Engineer: The target is a hemerythrin-like domain-containing protein from Eubacteriales, possibly a single domain of it: MINPNLARQHNELYKLLAEMKSLGYNIESNADKIALNINLLAGKINIHLQSEDKYLYSLLLNSQHTEVRKIAKDFIAEMGHIAKTFNEFKIKFNTKNKILNNINEFKLEYPKIMNAISNRLNKEDKKLYVLL

The starting design is a 94-residue minibinder: MSDDDAGLSDAERRERYAANYRRLLRRRGIEVDEERFEAFLDSFTPEEAGRQNRALARALERAGGDQEALEEILRAQAAVMSLEQLRALLRIFR

A model of the two together, with the target as the first chain:
Amino acid sequence: MINPNLARQHNELYKLLAEMKSLGYNIESNADKIALNINLLAGKINIHLQSEDKYLYSLLLNSQHTEVRKIAKDFIAEMGHIAKTFNEFKIKFNTKNKILNNINEFKLEYPKIMNAISNRLNKEDKKLYVLL
Amino acid sequence: MSDDDAGLSDAERRERYAANYRRLLRRRGIEVDEERFEAFLDSFTPEEAGRQNRALARALERAGGDQEALEEILRAQAAVMSLEQLRALLRIFR
Repeated sequence: MINPNLARQHNELYKLLAEMKSLGYNIESNADKIALNINLLAGKINIHLQSEDKYLYSLLLNSQHTEVRKIAKDFIAEMGHIAKTFNEFKIKFNTKNKILNNINEFKLEYPKIMNAISNRLNKEDKKLYVLL
Repeated sequence: MSDDDAGLSDAERRERYAANYRRLLRRRGIEVDEERFEAFLDSFTPEEAGRQNRALARALERAGGDQEALEEILRAQAAVMSLEQLRALLRIFR
């Protein structure tokens, strides 16, 4: 049974992202831990998206209010793009060897995707969860 | 349609809606912060609570433990809420 406590899930995701940011200060020595956490993050994001679909977006998309439905559709589309981008990132970098063999590309992309996920969660907290 | 709320006080209409909405949430396995749930109830006039509860009570009886039917009840209840009511509901899930 899925607990719909979306704020708790956000806090867990923020904690993992902060840990991953810290590991990024020394990629060569932390590549094993970073790869593990990329895979862990993917799992936690998937669970969170399922909870939002089930308990948030399904309610918003059925609202009688056109502006609520529009906001929900826009948030769903943006998340779809972020999820696709993260999945591509995961495929490229989800093992130690993939990170180390592509270290210059990883150094460029890692902060971008971590920030994109963080910014989306913050946007959910500030706009979507307090809708209106 | 018969007026099933005949003779009910404002507080009784609120209490009946609260009881059935808690049953809905319990059957869905959803725990709630009591302060947020009270705020949700406060966003309804007694007339609105009565109307929403009549629909909810009938739907709960038909659904039993069927999770798909319970999800549809959540959606149907939310679909007709005012913006203020919907905001209060979403805070329960937050």

Where do they meet?

Analyst: The site centers on a helical stretch of the target from Lys54 to Asn62 and the following loop through His65, and includes residues near both ends of that chain. The binder covers it mainly with helices 4 and 5. Every effect here rests on a computed assessment of a predicted complex, so neither structures nor outcomes are measured. Each mutant is made from, and compared with, the best binder so far, called the parent.

Engineer: What does Ala79→Leu/Leu89→Arg do?

Analyst: Ala79, in helix 4, rests against target Asn62 and shares a backbone hydrogen bond with target Gln64. Leu89, in helix 5, grazes target Leu59. The mutant ranks far worse and has no reliable placement. Leucine may crowd the backbone pairing, or arginine may suit its nonpolar surroundings poorly.

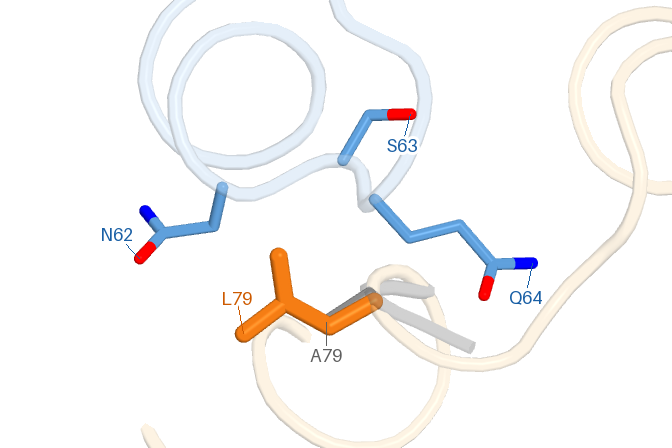
Ala79→Leu overlaid on the parent's pose near target Asn62, Ser63 and Gln64, with the old side chain gray, the new one orange and target residues blue. Each close-up shows one of several predicted models, with close polar atoms joined by dashes; the description keeps to bonds found in a majority of the models.

Engineer: And Ile30→Tyr/Ala79→Thr/Leu83→His?

Analyst: Loop residue Ile30 touches target Pro4 and Tyr55, Ala79 meets target Asn62 and Gln64, and Leu83 in helix 5 lies against target His65 and Leu132. Predicted binding is much weaker. The complex is too uncertain to read, but added bulk or polarity could disturb any of these contacts.

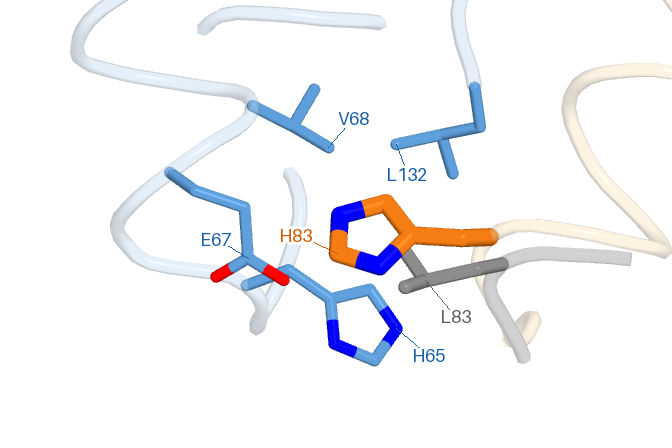
Leu83→His overlaid on the parent's pose near target His65, Val68 and Leu132.

Engineer: How about Arg28→Phe/Arg75→Lys/Leu83→Phe?

Analyst: Arg28, in helix 1, hydrogen-bonds to target Tyr55 but sits near the like charge of target Lys54. Arg75 in helix 4 touches target Ser58, and Leu83 touches target His65 and Leu132. This combination ranks worse, with no dependable pose. Any relief of charge repulsion may be outweighed by poorer packing.

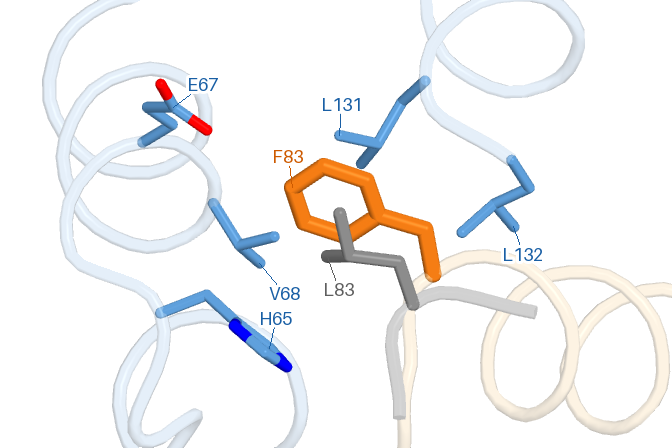
Leu83→Phe with target His65, Val68, Leu131 and Leu132.

Engineer: What happens with Leu90→Trp?

Analyst: Leu90, in helix 5, nestles among target Leu56, Leu60 and Leu131. Tryptophan is strongly disfavored by the calculation. Its contacts cannot be trusted, but the large, rigid ring probably overfills a space that suits leucine.

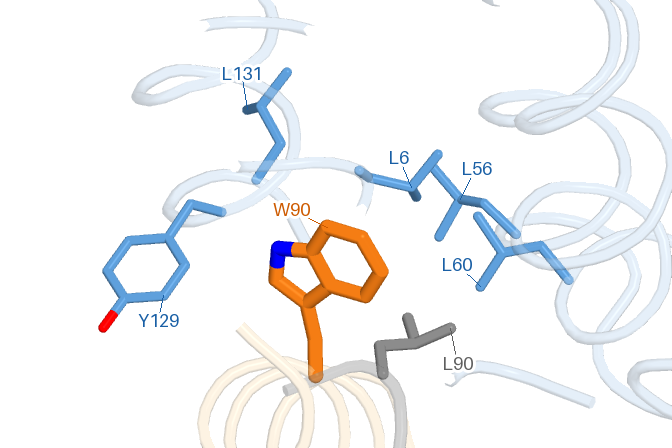
Leu90→Trp with target Leu56, Leu60, Tyr129 and Leu131.

Engineer: And Tyr17→Phe/Glu31→Asp?

Analyst: Neither Tyr17 in helix 1 nor Glu31 in the following loop touches the target consistently. The mutant ranks better and becomes the parent. Asp31 brushes target Asn3, Phe17 stays off the interface, and Leu90 loses contact with target Leu131. These contacts do not explain the gain, and neither replacement can take sole credit.

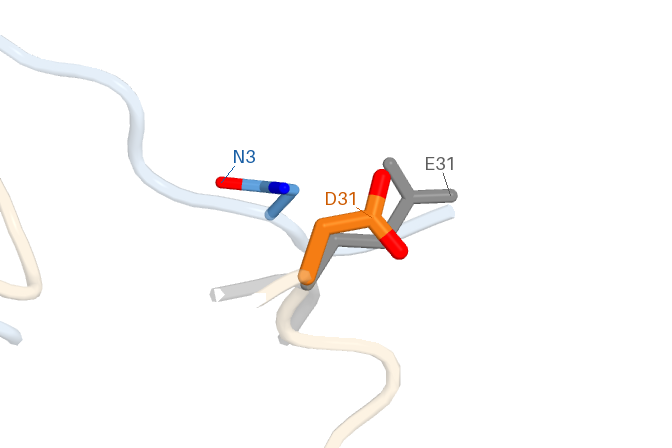
Glu31→Asp with target Asn3.

Engineer: What about Ser9→Thr?

Analyst: Ser9 lies in a binder loop, away from the target. Threonine is expected to help, so it is carried forward. It makes no lasting target contact either, although binder Leu74 now reaches target Tyr55. The effect is presumably indirect.

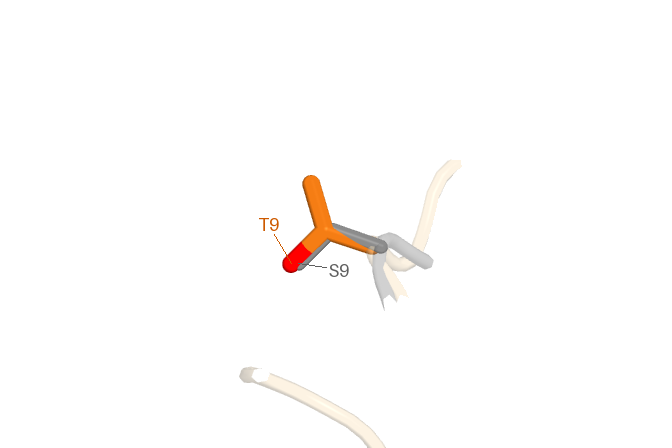
Ser9→Thr, with the earlier binder overlaid on the new pose and no target residue close enough to draw.

Engineer: How does Leu74→Tyr/Arg94→Thr fare?

Analyst: Leu74, in helix 4, lies against target Tyr55 and Leu59. The terminal Arg94 pairs its backbone with target Leu6 and Ala7 and leans on target Ala7 and Tyr129. The pair is predicted to weaken binding greatly. Tyr74 keeps the Leu59 contact and hydrogen-bonds to the backbone of target Tyr55. Thr94 touches target Leu6 and Tyr129, but the backbone pairing is gone, as are binder Glu71's salt bridge to target Lys54 and binder Arg28's bond to target Tyr55. Those losses apparently outweigh new hydrogen bonds, including ones from binder Leu83 and Arg87.

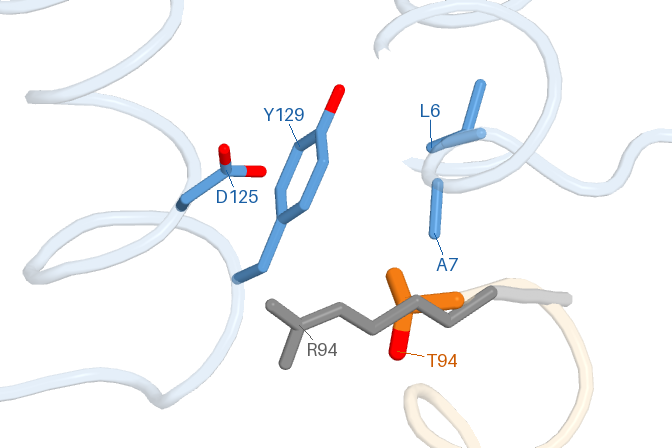
Arg94→Thr with target Leu6, Ala7, Asp125 and Tyr129.

Engineer: And Asn20→Ser?

Analyst: Asn20, in helix 1, has no consistent target contact. The mutant ranks far worse. Serine also stays off the interface, while binder Leu74 loses its contact with target Tyr55. That suggests an indirect shift, but the contacts do not reveal its cause.

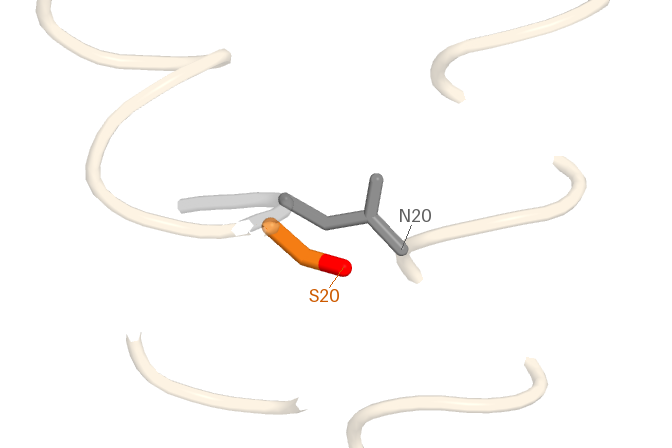
Asn20→Ser, with no target residue in drawing range.

Engineer: What comes of Asp31→Lys/Ala78→Gly/Arg87→Glu?

Analyst: In this parent, Asp31 has no regular partner on the target. Ala78 in helix 4 sits on target Leu59, and Arg87 in helix 5 lies against target Leu132 and hydrogen-bonds to its backbone. The calculation heavily disfavors the mutant, and no clear pose emerges. Glycine removes a packing methyl and may loosen the helix, while glutamate cannot donate arginine's hydrogen bond. Either could contribute, as could the charge reversal at 31.

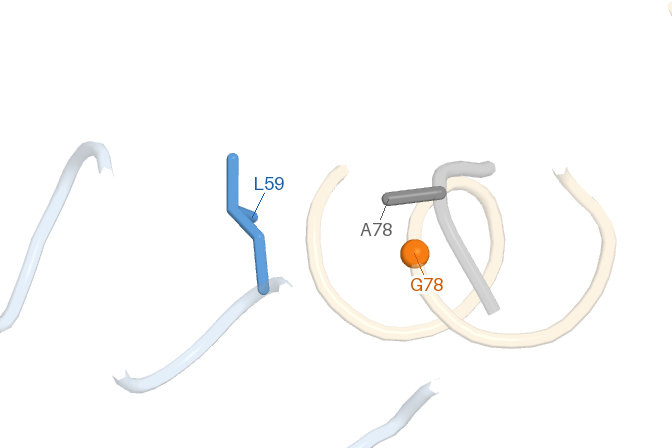
Ala78→Gly overlaid on the parent's pose beside target Leu59.

Engineer: What about Leu86→Tyr?

Analyst: Leu86, in helix 5, contacts target Leu60. With tyrosine, predicted binding is far weaker and the binder's position becomes uncertain. There may be too little room for the ring, or no partner for its hydroxyl.

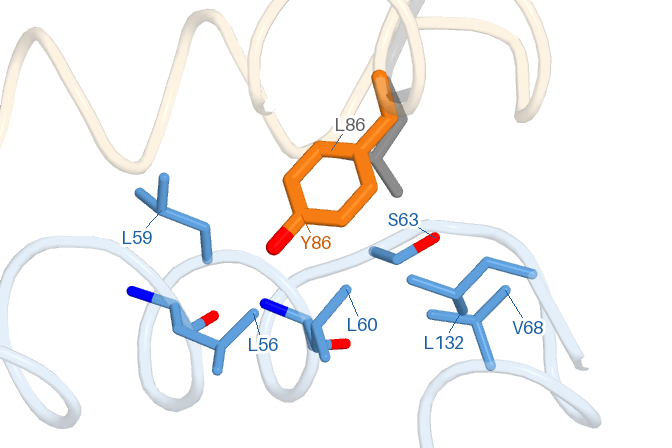
Leu86→Tyr overlaid on the parent's pose near target Leu60, Ser63 and Val68.

Engineer: And Leu74→Phe/Ala78→Leu?

Analyst: Both original residues touch target Leu59, and Leu74 also meets target Tyr55. The pair is expected to hurt considerably. No trustworthy pose results, though enlarging two neighbors on one helix face could plausibly push that helix off the target.

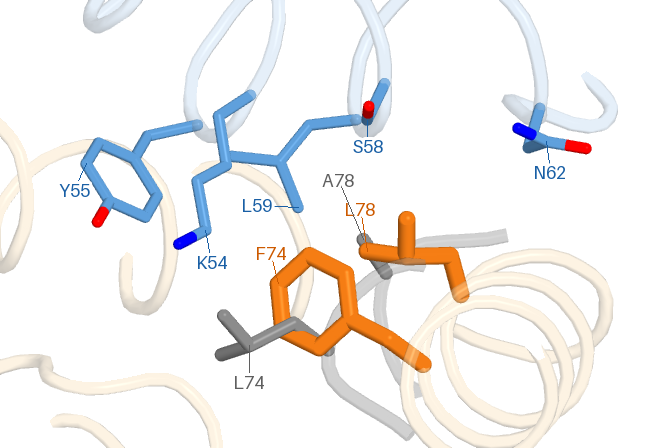
Leu74→Phe/Ala78→Leu with target Tyr55, Ser58, Leu59 and Asn62.

Engineer: What does Glu71→Leu/Ala78→Ile/Leu90→Met do?

Analyst: Glu71, in helix 4, forms the salt bridge with target Lys54, while Ala78 and Leu90 touch target Leu59 and Leu56, respectively. This mutant ranks much worse. Leu71 still touches the lysine but cannot pair with its charge. Ile78 spreads across target Leu59, Asn62 and Ser63, and Met90 moves to target Leu60 and Leu132. Binder Leu74, Arg87 and Phe93 each lose an interaction, so the new packing seems to come at the expense of the overall fit.

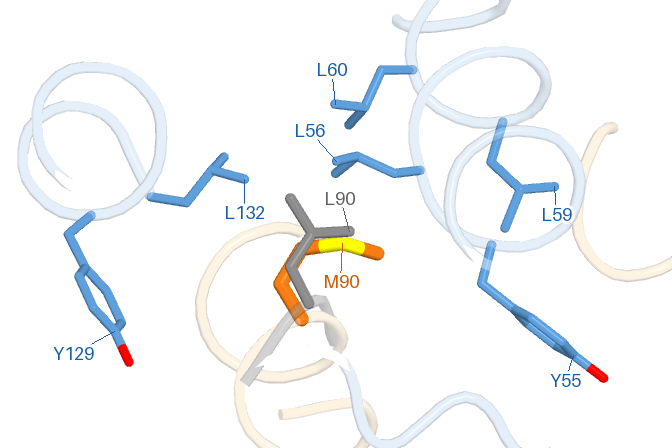
Leu90→Met with target Leu56, Leu60, Tyr129 and Leu132.

Engineer: How about Glu72→Arg?

Analyst: Glu72 is in helix 4 but does not engage the target. Predicted binding is essentially unchanged, and the parent stays. Arginine finds no steady partner either, which is probably why the charge reversal is tolerated.

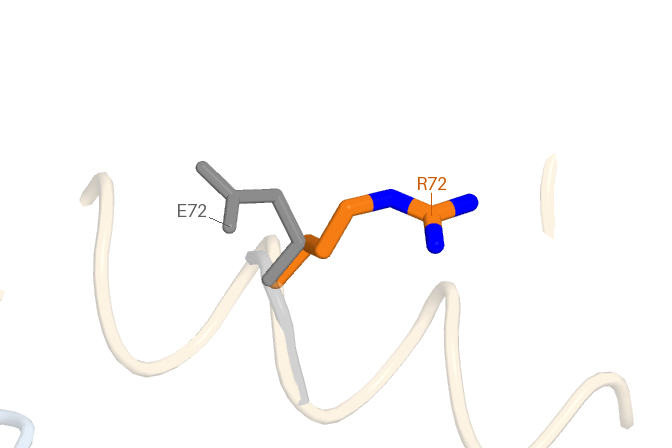
Glu72→Arg, with no target residue near enough to show.

Engineer: And Ser82→Gln?

Analyst: Ser82, in the loop between helices 4 and 5, skims target Gln64 and His65. The replacement is predicted to weaken binding sharply. Glutamine skims the same residues, but binder Glu71 and Arg75 lose packing against target Lys54 and Leu59, respectively. Binder Arg94 trades its hydrogen bond with target Leu6 for one to the backbone of target Tyr129. Serine often caps the start of a helix, so it may help position helix 5.

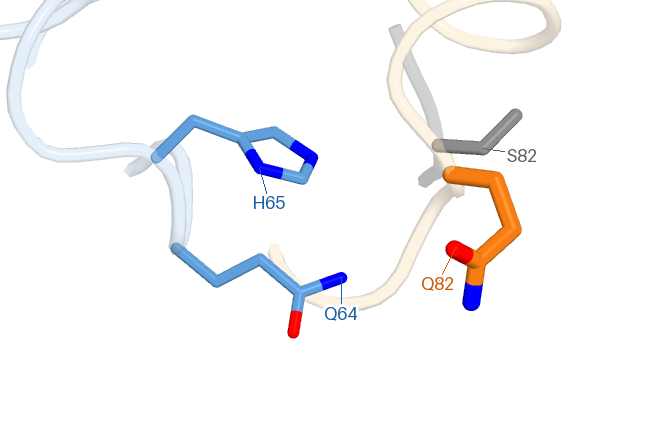
Ser82→Gln with target Gln64 and His65.

Engineer: What happens with Gly29→Tyr/Leu74→Tyr/Ala78→Tyr?

Analyst: Loop residue Gly29 just reaches target Met1, Leu74 covers target Tyr55 and Leu59, and Ala78 shares that leucine. The trio is strongly disfavored by the calculation, with no settled binding arrangement. Three added rings may be more than this face can accommodate.

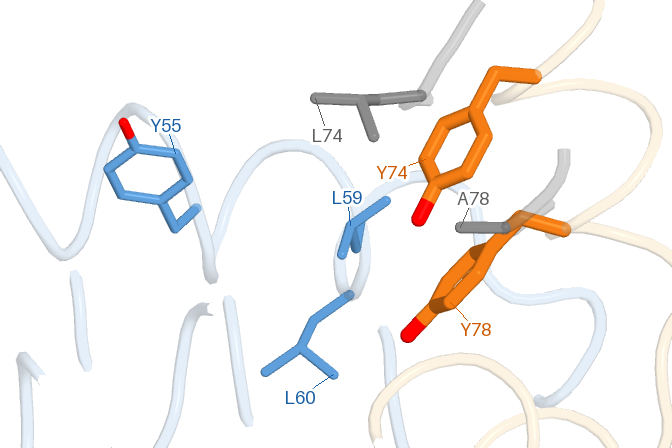
Leu74→Tyr/Ala78→Tyr with target Tyr55, Leu59 and Leu60.

Engineer: And Asn20→Ser/Tyr21→Ala/Arg28→Leu?

Analyst: All are in helix 1. Asn20 and Tyr21 are off the interface, while Arg28 hydrogen-bonds to target Tyr55 near the positive target Lys54. Predicted binding is stronger, making this the parent. Ser20 and Ala21 remain off the interface, and Leu28 lightly touches target Met1 and Tyr55. Relief of charge repulsion may contribute, but no mutant isolates it. Since Asn20→Ser alone ranks far worse, its effect appears to depend on the accompanying replacements, or to be outweighed by them.

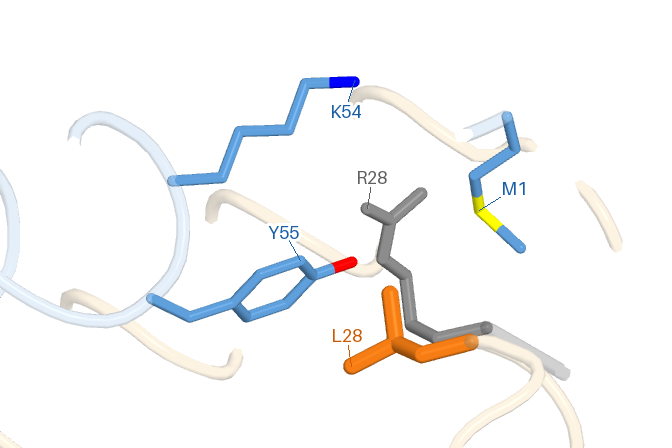
Arg28→Leu with target Met1, Lys54 and Tyr55.

Engineer: How does Leu74→Phe/Leu83→Phe/Leu86→Glu fare?

Analyst: Leu74 meets target Tyr55 and Leu59, Leu83 meets target His65, and Leu86 now only grazes target Leu60, Ser63 and Val68. The mutant ranks far worse and cannot be placed with confidence. The rings may crowd the interface, and glutamate may be costly beside nonpolar side chains.

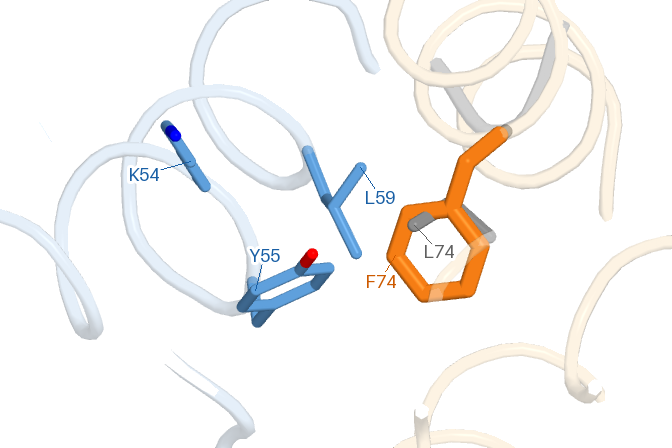
Leu74→Phe overlaid on the parent's pose near target Lys54, Tyr55 and Leu59.

Engineer: What about Leu74→Ala/Phe93→Ile?

Analyst: Both original residues contact target Tyr55 and Leu59. Phe93, in helix 5, also lies against target Pro4 and pairs its backbone with target Leu6. Together the replacements are expected to hurt badly. Ala74 and Ile93 make only glancing contacts, binder Ile30 leaves target Tyr55, and the backbone bonds to target Leu6 disappear. Binder Leu86 and Leu90 gain packing, but the smaller side chains probably leave the patch around target Tyr55 underfilled.

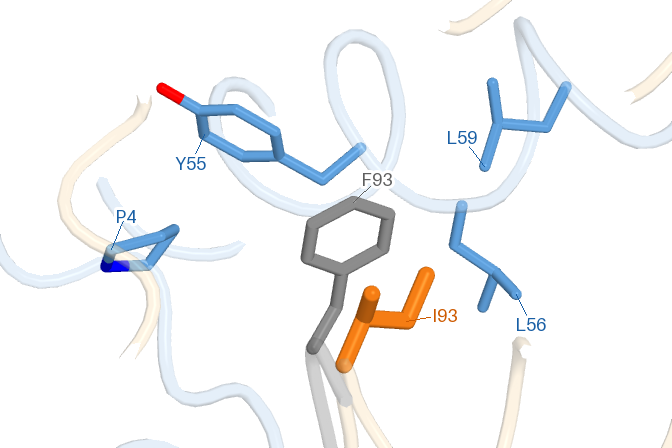
Phe93→Ile with target Pro4, Tyr55, Leu56 and Leu59.

Engineer: And Leu86→Lys/Arg87→Gly/Phe93→Tyr?

Analyst: Leu86 brushes target Leu60, Ser63 and Val68, Arg87 holds the backbone of target Leu132, and Phe93 engages target Pro4, Leu6, Tyr55 and Leu59. Predicted binding is much weaker, without a credible pose. Possible causes include a charge and a hydroxyl in nonpolar surroundings, and a glycine that removes a hydrogen bond and softens helix 5.

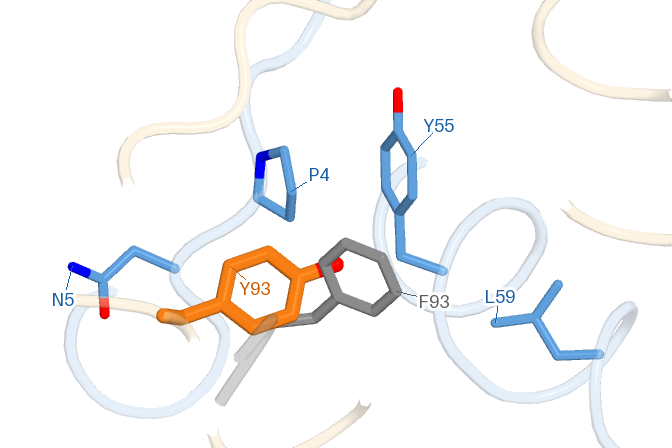
Phe93→Tyr overlaid on the parent's pose near target Pro4, Asn5, Tyr55 and Leu59.

Engineer: Which design ranks best overall?

Analyst: The one carrying Ser9→Thr/Tyr17→Phe/Asn20→Ser/Tyr21→Ala/Arg28→Leu/Glu31→Asp. It ranks far better than the start, and its interface is predicted with confidence. Its sequence is: MSDDDAGLTDAERRERFAASARRLLRRLGIDVDEERFEAFLDSFTPEEAGRQNRALARALERAGGDQEALEEILRAQAAVMSLEQLRALLRIFR

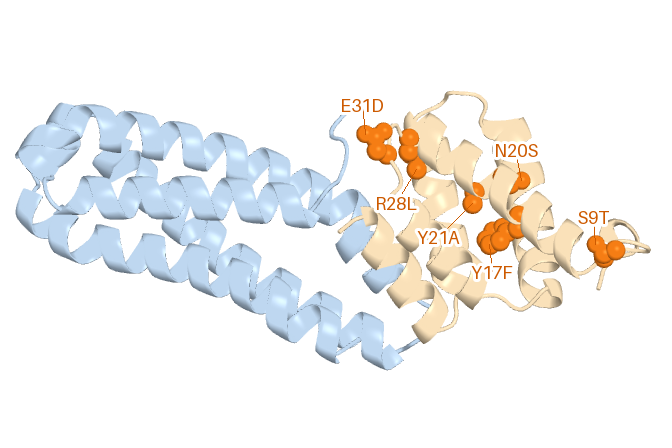
The whole final complex, with the target pale blue, the binder pale orange and side chains that differ from the start as orange spheres.

Engineer: What does this target want from a binder?

Analyst: The predictions favor closely sized nonpolar side chains over target Pro4, Tyr55, Leu56 and Leu59. On the binder, that means aliphatic Ile30, Leu74 and Leu90, a small Ala78 and an aromatic Phe93. Leu83 covers target His65, and Arg75 lies across target Ser58 and Leu59.

Polar contacts surround that patch. Binder Glu71 supplies a negative charge for target Lys54, and the backbone of binder Ala79, Val80 and Met81 hydrogen-bonds to the target's Gln64 and His65 loop. Binder Arg87 reaches the backbone of target Leu132, while Phe93 and Arg94 pair with the target backbone at Leu6 and Ala7. Arg94 also engages target Asp125 and Tyr129.

The calculation disfavors tryptophan at binder position 90, tyrosine at 86 and glutamine at 82, each on its own. Combined replacements also argue, less directly, against resizing 74 or 78, enlarging 79, charging 86 or replacing Phe93. The favored mutants all leave helices 4 and 5 intact and alter helix 1 or its flanking loops, mostly away from the target. Even there, the predictions favor judging replacements together, since serine at 20 is disfavored alone yet belongs to the best-ranked design.